The target is an RNA-binding protein, with this sequence: MNQKLKTKATITCPKCNFKKEEKMPTDACQHFYKCTSCGEVLKPKDGECCVFCSYADSKCPPKQFESKETV

The starting antibody Fv, numbered sequentially along each chain, was: VH: QVQLVQSGAEVKKPGASVKVSCKASGYNITYSLIHWVRQAPGQGLEWMGEIYVPYGVTNYNEKFNTRVTMTRDTSTSTVYMELSSLRSEDTAVYYCVLINYVGGDWLLDYWGQGTTVTVSS VL: DIQLTQSPSFLSASVGDRVTITCSASTSVSDVEWYQQKPGKAPKLLIYTGSILHSGVPSRFSGSGSGTEFTLTISSLQPEDFATYYCHQDDDDPYTFGQGTKLEIK

Modelled complex:
């Protein structure tokens, strides 16, 4: 086990393409995010748990180790 | 109310190990990020590392990397920090810290009462 | 490692004084947290994200700064403010604290 938990991720707004680094909740899936550039309110794509899983470069903490490899 | 209760004070000889427990009540620790911070007498605060409880994933301060082990037991809502090969400079108060995410910021918010570890011959 | 150096290390002041504590980082950081610690107690969070007051913290506390220089200000010192103050960064591993500033009553 050598993968480090990521608690920050860069979220990309699908409307205006603005990128911002945000801290992610460690114990919850965040459902709403307001873009700090254009004001668009994001919510997860169908079947995804949180806005970070949908629009960021990292899964939220609760989901990062869910599919650990098996030998 | 969230409460972190740590195990009692310990007196150890150089070369021994110590294992400090930190039990949470009033909160489900299962999804928490827990840090360990120590403070030598009359000195400042030193971050030792963290454990993400759901998966037992750890990240250690390189200063301690070969001597520190952090573990958890989700069935008892308890995390542990073990420090081996103790030296007199390891004499300190050891705190567990529960991270509580507030307002989109990373936050050290809930601290255990501290565990005094004294290393002397 | 990012070192945080606080100035002054020790400060003597009177009730009602305006007090400023400086935290200098060895390289640029996004922001710092500020903690208050009283003897025999665990630290208590005052300021996060450089300037945001934690719940229950009096408005006489304020934080400011950017880059490598940050300040904590107490606008009118009260008897309960005599403590040791620490700045903290979580930008880069290992996370680090300043060496502390002990604030004593004059």
């Amino acid at each position: 086990m050598n993968q480090k938990l990521k608690t920050k991720a860069t979220i990309t707004c699908p409307k205006c393409n603005f990128k911002k680094e945000e801290k992610m909740p460690t114990d919850a899936c965040q459902h709403f995010y307001k873009c700090t550039s254009c004001g668009e309110v994001l919510k997860p794509k169908d079947g995804e748990c949180c806005v970070f899983c949908s629009y960021a470069d990292s899964k939220c903490p609760p989901k990062q180790f869910e599919s650990k490899e098996t030998v | 109310q969230v409460q972190l209760v740590q195990s009692g004070a310990e007196v150890k000889k150089p070369g021994a190990s110590v294992k400090v427990s930190c039990k949470a009540s009033g909160y489900n620790i299962t999804y928490s990020l827990i840090h360990w911070v120590r403070q030598a007498p009359g000195q400042g605060l030193e971050w030792m590392g963290e454990i993400y409880v759901p998966y037992g994933v750890t990240n250690y301060n390189e200063k301690f990397n070969t001597r520190v082990t952090m573990t958890r037991d989700t069935s008892t809502s308890t995390v542990y920090m073990e420090l081996s090969s103790l030296r007199s400079e390891d004499t300190a108060v050891y705190y567990c810290v529960l991270i509580n995410y507030v307002g989109g910021d990373w936050l050290l918010d809930y601290w255990g009462q501290g565990t005094t570890v004294t290393v002397s011959s | 490692d990012i070192q945080l150096t606080q100035s002054p290390s020790f400060l003597s002041a009177s009730v009602g004084d305006r007090v400023t504590i400086t935290c200098s980082a060895s390289t640029s950081v996004s922001d710092v947290e500020w903690y208050q610690q009283k003897p025999g107690k665990a630290p208590k969070l005052l300021i996060y994200t450089g300037s945001i007051l934690h719940s229950g913290v009096p408005s006489r506390f304020s934080g400011s700064g950017s880059g490598t220089e940050f300040t904590l200000t107490i606008s009118s010192l009260q008897p309960e403010d005599f403590a040791t103050y620490y700045c903290h960064q979580d930008d880069d591993d290992p996370y680090t604290f300043g060496q502390g500033t002990k604030l004593e009553i004059k």

All structures and outcomes here were computed, so each verdict comes from a modelled interface and not from an experiment.

## Mutant 1

Methionine went in place of heavy-chain Tyr55, and threonine in place of light-chain Asp90. The tyrosine, in CDR-H2, had hydrogen-bonded to the backbone of target Pro62 and rested against Phe65; the aspartate, in CDR-L3, had formed a salt bridge with target Lys23. The calculation disfavored the pair, so the starting design remained the reference. No reliable pose emerged, and either loss could have been responsible.

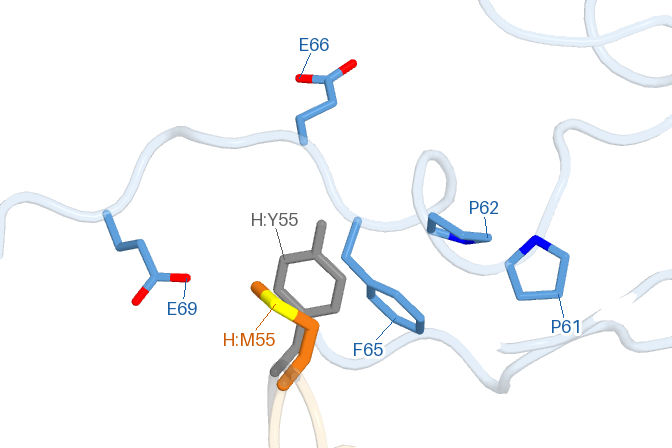
Methionine (orange) in place of heavy-chain Tyr55 (gray), with target Pro61, Pro62 and Phe65 among the residues in blue. These views use one predicted model apiece and draw its polar contacts as dashes; the description keeps to bonds found in a majority of the models.

## Mutant 2

Tryptophan went in place of heavy-chain Tyr31, a CDR-H1 residue that lay against target Asp27. The modelled interface improved, and this mutant became the reference. Tryptophan kept the Asp27 contact and also reached target Pro62. Its larger ring system probably helped by spanning the gap to the proline's nonpolar surface.

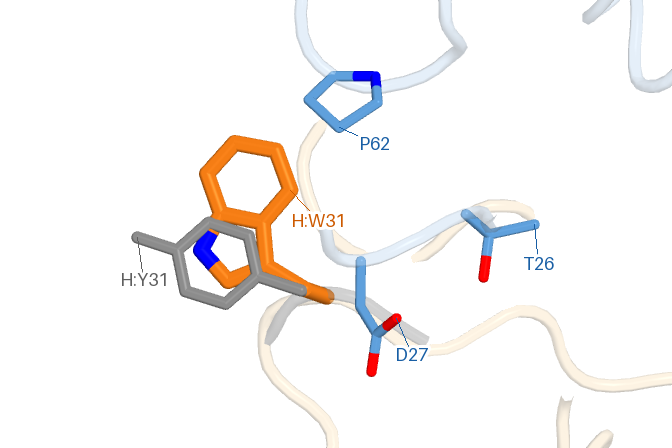
Tryptophan in place of heavy-chain Tyr31, with target Thr26, Asp27 and Pro62.

## Mutant 3

This mutant had lysine in place of heavy-chain Tyr55 and valine in place of heavy-chain Trp106. In the reference, Tyr55 bonded to the target's Pro62 backbone and touched Phe65, Lys68 and Thr70, while Trp106, in CDR-H3, had no stable contact.

The interface deteriorated in the model. Lysine kept only Phe65, and valine made no lasting contact. New contacts from heavy-chain residues 57, 58 and 60 to target Asn2 and Gln3 did not compensate. Losing the tyrosine seemed the likelier cause, though it was not isolated here.

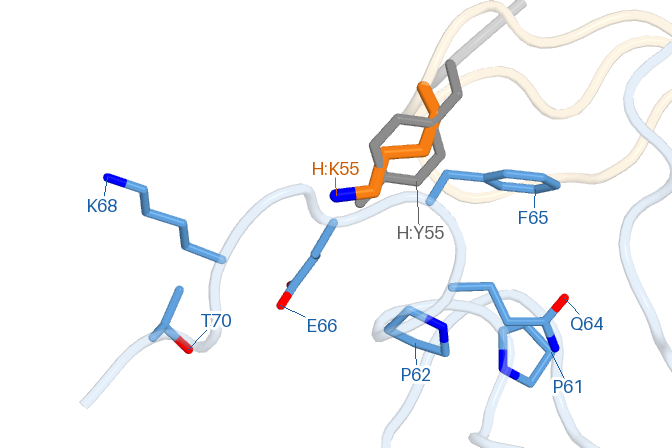
Lysine in place of heavy-chain Tyr55, with target Pro62, Phe65, Lys68 and Thr70.

## Mutant 4

Tryptophan was put in place of heavy-chain Tyr52, which sat against target Leu5, Thr26 and Pro61 and hydrogen-bonded to the Thr26 backbone. It was disfavored by the calculation, and the complex could not be placed with confidence. Tryptophan lacks the hydroxyl and was plausibly too bulky for a site bordered so closely.

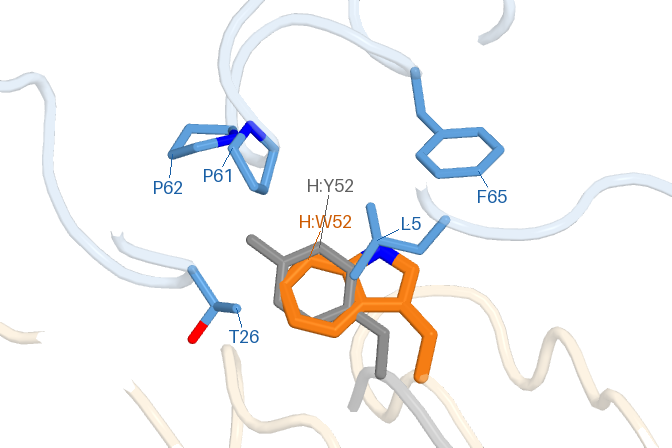
Tryptophan in place of heavy-chain Tyr52, with target Leu5, Thr26 and Pro61.

## Mutant 5

Isoleucine in place of heavy-chain Val57 was combined with serine in place of light-chain Asp91. The valine had contacted target Phe65, and the aspartate had only grazed target Lys8. The modelled interface was essentially unchanged, and neither mutation was kept. Both new residues repeated the old contacts, suggesting that the extra carbon added little and that the aspartate's charge had been doing little.

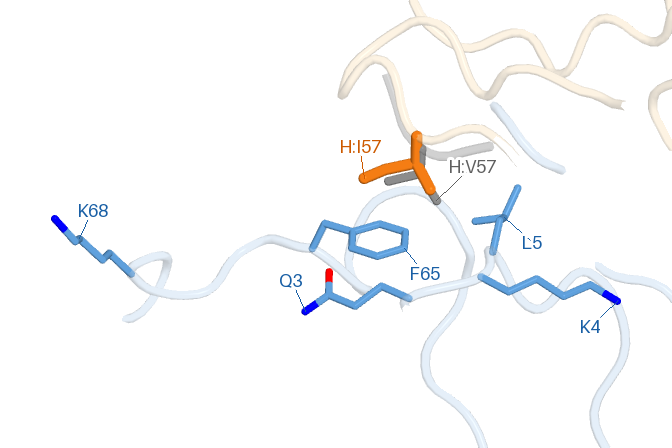
Isoleucine in place of heavy-chain Val57, with target Lys4, Leu5 and Phe65.

## Mutant 6

Methionine went in place of heavy-chain Tyr27, which by then only brushed target Asp27. The calculation was indifferent, and the reference stood. Methionine had no persistent contact, so this CDR-H1 position appeared peripheral.

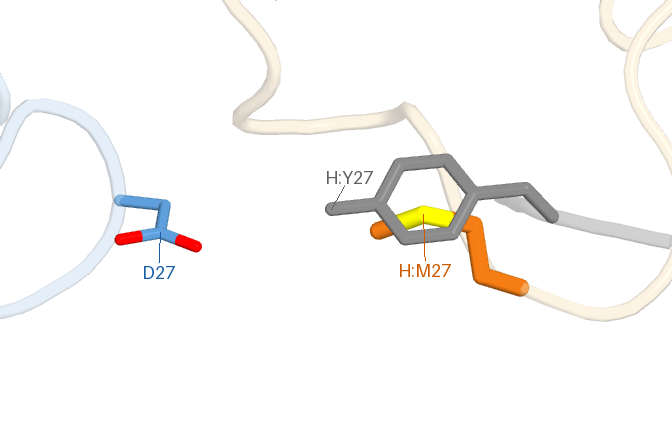
Methionine in place of heavy-chain Tyr27, with target Asp27.

## Mutant 7

Here the mutations were aspartate in place of heavy-chain Leu33 and alanine in place of light-chain Asp93. The leucine had leaned on target Leu5, and Asp93 had formed a salt bridge with target Lys4. The modelled interface deteriorated sharply, leaving no dependable pose. A charge beside a hydrophobic leucine could have been costly, as could the lost salt bridge; their shares could not be separated.

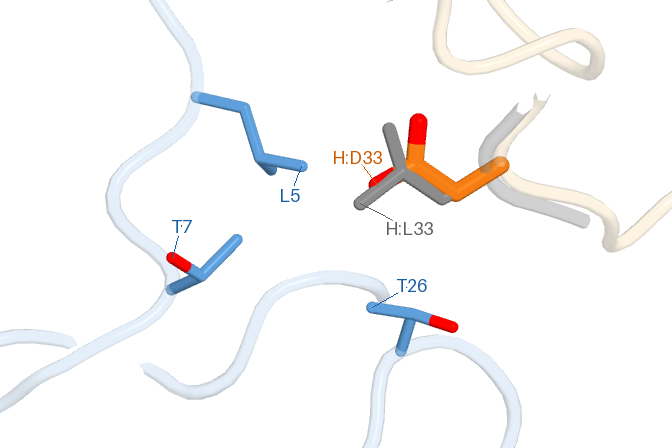
Aspartate in place of heavy-chain Leu33, laid onto the earlier design's pose, with target Leu5, Thr7 and Thr26.

## Mutant 8

Serine was tried in place of heavy-chain Trp31, which bridged target Asp27 and Pro62. The calculation disfavored it. Serine still touched Asp27 but no longer reached Pro62, and the salt bridge from light-chain Asp93 to target Lys4 also disappeared. Like tyrosine, serine missed the proline, supporting the idea that reach mattered here.

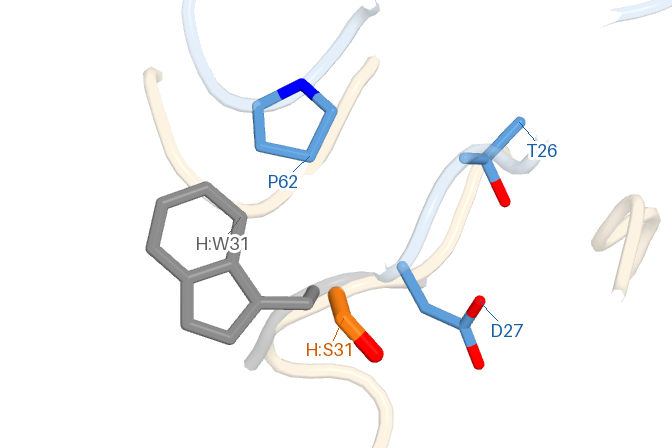
Serine in place of heavy-chain Trp31, with target Thr26, Asp27 and Pro62.

## Mutant 9

Aspartate went in place of heavy-chain Gly104, a CDR-H3 residue without a stable target contact. The model registered no real difference, so glycine stayed. The aspartate found no partner either, which probably explains why its charge mattered so little.

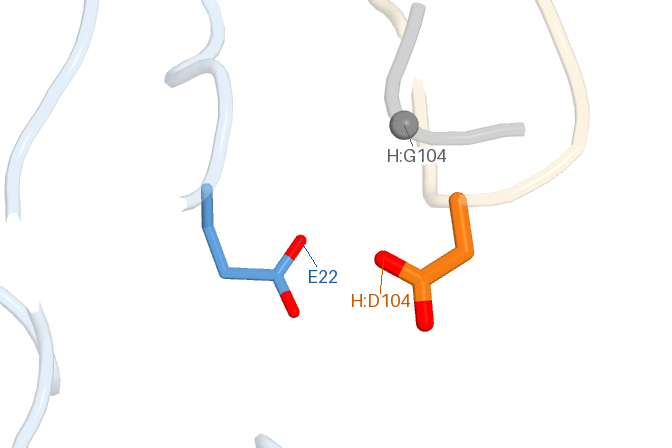
Aspartate in place of heavy-chain Gly104, with target Glu22.

## Mutant 10

Isoleucine was put in place of heavy-chain Val102, which likewise had no regular contact with the target. The modelled interface held level, and the mutation was dropped. Isoleucine also stayed clear of the target, so its added hydrophobic surface apparently had nothing to cover.

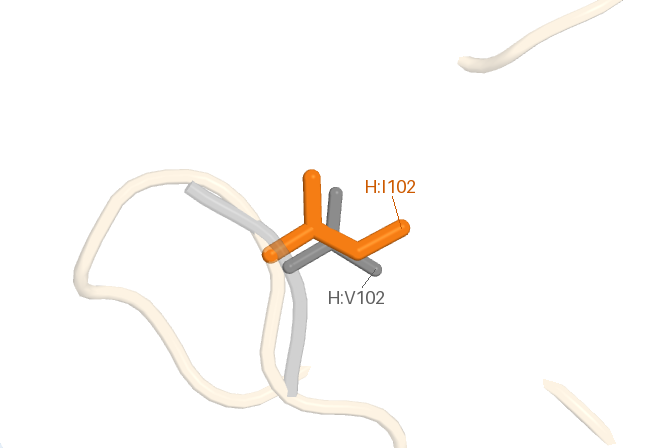
Isoleucine in place of heavy-chain Val102, with no target residue near enough to be drawn.

## Mutant 11

This mutant combined arginine in place of heavy-chain Leu33 with tryptophan in place of heavy-chain Tyr52. Both original residues touched target Leu5, and the tyrosine also engaged Thr26 and Pro61. The calculation strongly disfavored the combination and gave no trustworthy pose. The drop exceeded that for Trp52 alone, suggesting that a long, charged side chain at 33 carried its own cost.

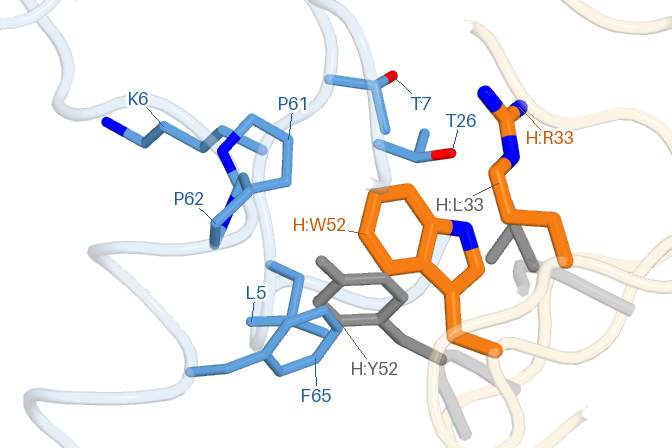
Arginine in place of heavy-chain Leu33 and tryptophan in place of heavy-chain Tyr52, with target Leu5, Thr26 and Pro61.

## Mutant 12

Arginine went in place of heavy-chain Tyr101, a CDR-H3 residue lying along target Lys23. The outcome was about neutral, and the reference was retained. Arginine kept that contact while bringing its positive charge near the lysine's. The contacts do not explain why the expected repulsion went unpenalized.

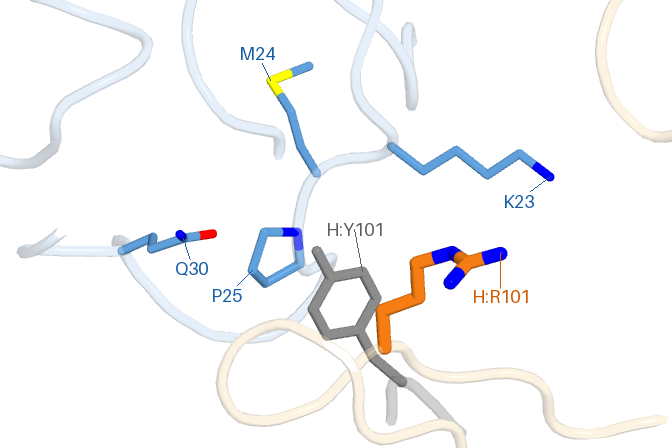
Arginine in place of heavy-chain Tyr101, with target Lys23, Met24 and Pro25.

## Mutant 13

Valine in place of heavy-chain Tyr55 was the only mutation, at the residue that bonded to the target's Pro62 backbone and touched Phe65, Lys68 and Thr70. The modelled interface deteriorated, and the pose became uncertain. This isolated position 55. Methionine, lysine and valine all lack the aromatic ring and hydroxyl, so that combination was probably what the site needed.

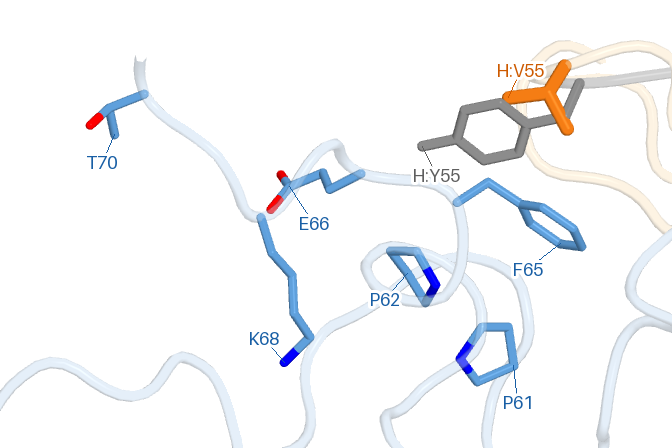
Valine in place of heavy-chain Tyr55, with target Pro62, Phe65, Lys68 and Thr70.

## Mutant 14

Serine went in place of heavy-chain Asn59, which rested against target Lys4. The calculation showed no clear preference, so asparagine stayed. Serine kept the contact. Elsewhere, heavy-chain Glu50 gained a salt bridge to target Lys4, Asn100 met Thr26, and Tyr101 hydrogen-bonded to Lys23. Evidently, additional contacts did not always mean a better prediction.

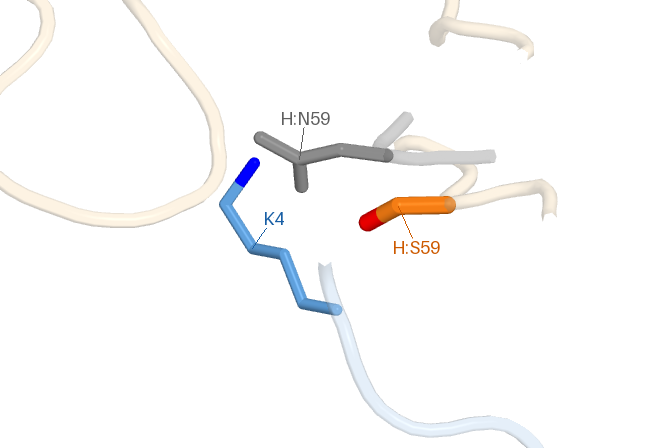
Serine in place of heavy-chain Asn59, with target Lys4.

## Mutant 15

Tryptophan was put in place of light-chain Asp91, which had only a glancing contact with target Lys8. This was favored by the calculation and became the reference, carrying heavy-chain Trp31 with it.

The new ring lay against target Lys8, Glu21 and Lys23, and light-chain Tyr95 gained a hydrogen bond to Lys8. These strand residues are charged at their tips but have nonpolar stems, which a broad aromatic face can cover. That probably explains why tryptophan offered more than aspartate or serine.

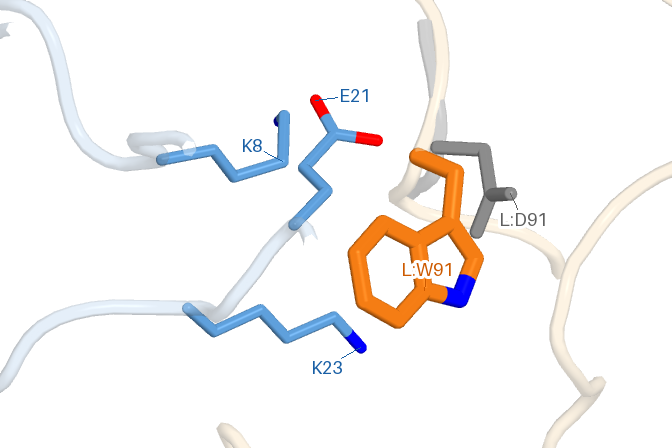
Tryptophan in place of light-chain Asp91, with target Lys8, Glu21 and Lys23.

## Mutant 16

Histidine went in place of heavy-chain Tyr101, and asparagine in place of heavy-chain Trp106. In the new reference, Tyr101 touched target Lys23, Met24 and Pro25 and bonded to the Lys23 backbone. Trp106 now touched target Thr7, Lys8 and Lys23 and bonded to the Met24 backbone.

The modelled interface improved, and both mutations were carried forward. Histidine kept Met24 and Pro25, while asparagine preserved the backbone bond. Light-chain Asp31 gained a salt bridge to target Lys23, heavy-chain Leu33 met target Leu5, and heavy-chain Arg72 reached target Val71. Smaller side chains may have relieved crowding around Lys23, but neither mutation can be credited alone.

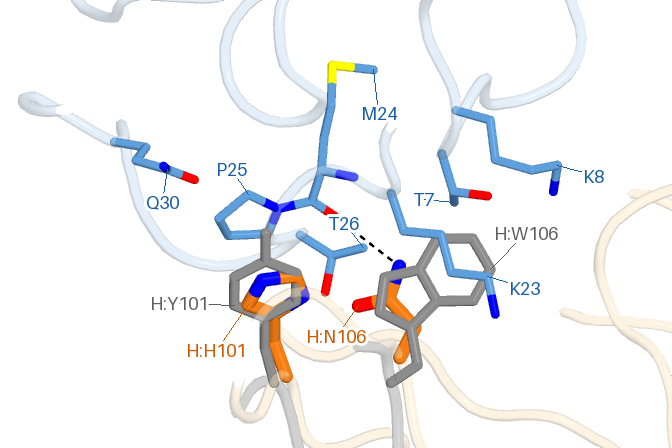
Histidine in place of heavy-chain Tyr101 and asparagine in place of heavy-chain Trp106, with target Lys23, Met24 and Pro25.

## Mutant 17

Histidine was tried in place of light-chain Trp91, which covered target Lys8, Glu21 and Lys23. The calculation disfavored it, so tryptophan stayed. Histidine only skimmed Lys8. The heavy chain gained hydrogen bonds to target Thr26, but its Leu33, Val57 and His101 lost contact with Thr26, Lys4 and Met24, respectively. The smaller ring apparently could not span the patch.

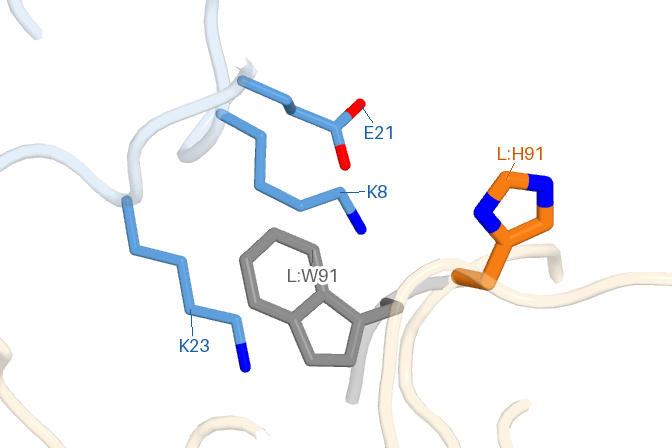
Histidine in place of light-chain Trp91, with target Lys8, Glu21 and Lys23.

## Mutant 18

Tyrosine returned in place of heavy-chain His101, and aspartate in place of light-chain Trp91. The histidine had touched target Met24 and Pro25, and the tryptophan Lys8, Glu21 and Lys23. The modelled interface deteriorated greatly, and the reference stood.

Tyrosine touched only Lys23. Aspartate formed a salt bridge with Lys8 but sat near the like-charged Glu21. Hydrogen bonds appeared to target Glu21, Thr26 and Asp27, yet heavy-chain Asp105 lost its Lys23 salt bridge, Asn106 its Met24 bond, and Val57 its Lys4 contact. Losing tryptophan probably contributed, given mutant 17, though tyrosine's share was unresolved.

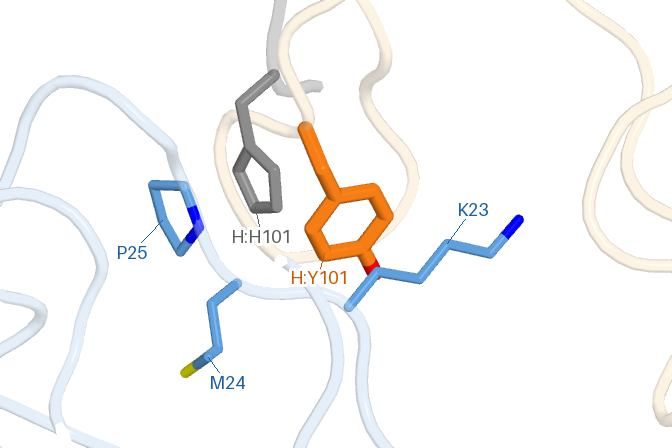
Tyrosine in place of heavy-chain His101, with target Lys23, Met24 and Pro25.

## What the predictions favor

The best design was mutant 16, with heavy-chain Trp31, His101 and Asn106 and light-chain Trp91. The calculation favored it far above the start and modelled its interface confidently.

Its sequence was: VH: QVQLVQSGAEVKKPGASVKVSCKASGYNITWSLIHWVRQAPGQGLEWMGEIYVPYGVTNYNEKFNTRVTMTRDTSTSTVYMELSSLRSEDTAVYYCVLINHVGGDNLLDYWGQGTTVTVSS VL: DIQLTQSPSFLSASVGDRVTITCSASTSVSDVEWYQQKPGKAPKLLIYTGSILHSGVPSRFSGSGSGTEFTLTISSLQPEDFATYYCHQDWDDPYTFGQGTKLEIK

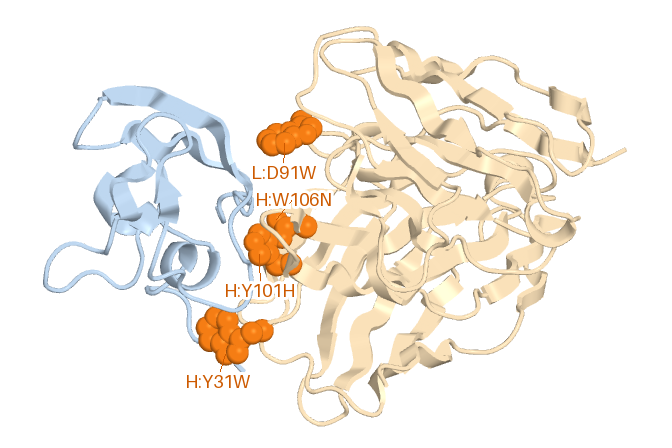
The final complex, with the target pale blue, the binder pale orange and side chains that differ from the start as orange spheres.

The predictions favored broad aromatic side chains at two sites: heavy-chain Trp31 across target Asp27 and Pro62, and light-chain Trp91 across target Lys8, Glu21 and Lys23. They also favored keeping heavy-chain Tyr52 and Tyr55, which combined ring contacts with hydrogen bonds to the target backbone at Thr26 and Pro62. Heavy-chain Leu33 supplied a nonpolar partner for target Leu5.

In CDR-H3, the compact pair His101 and Asn106 suited target Met24 and Pro25. Target Lys23 ended up salt-bridged to heavy-chain Asp105 and light-chain Asp31, Glu33 and Asp90, although none of these was tested alone. The mutations tried at heavy-chain 27, 57, 59, 102 and 104 made little difference.

The changes to avoid, by these predictions, were smaller side chains at heavy-chain 31 or light-chain 91, tryptophan at heavy-chain 52, loss of the tyrosine at heavy-chain 55 and, less certainly, a charge at heavy-chain 33.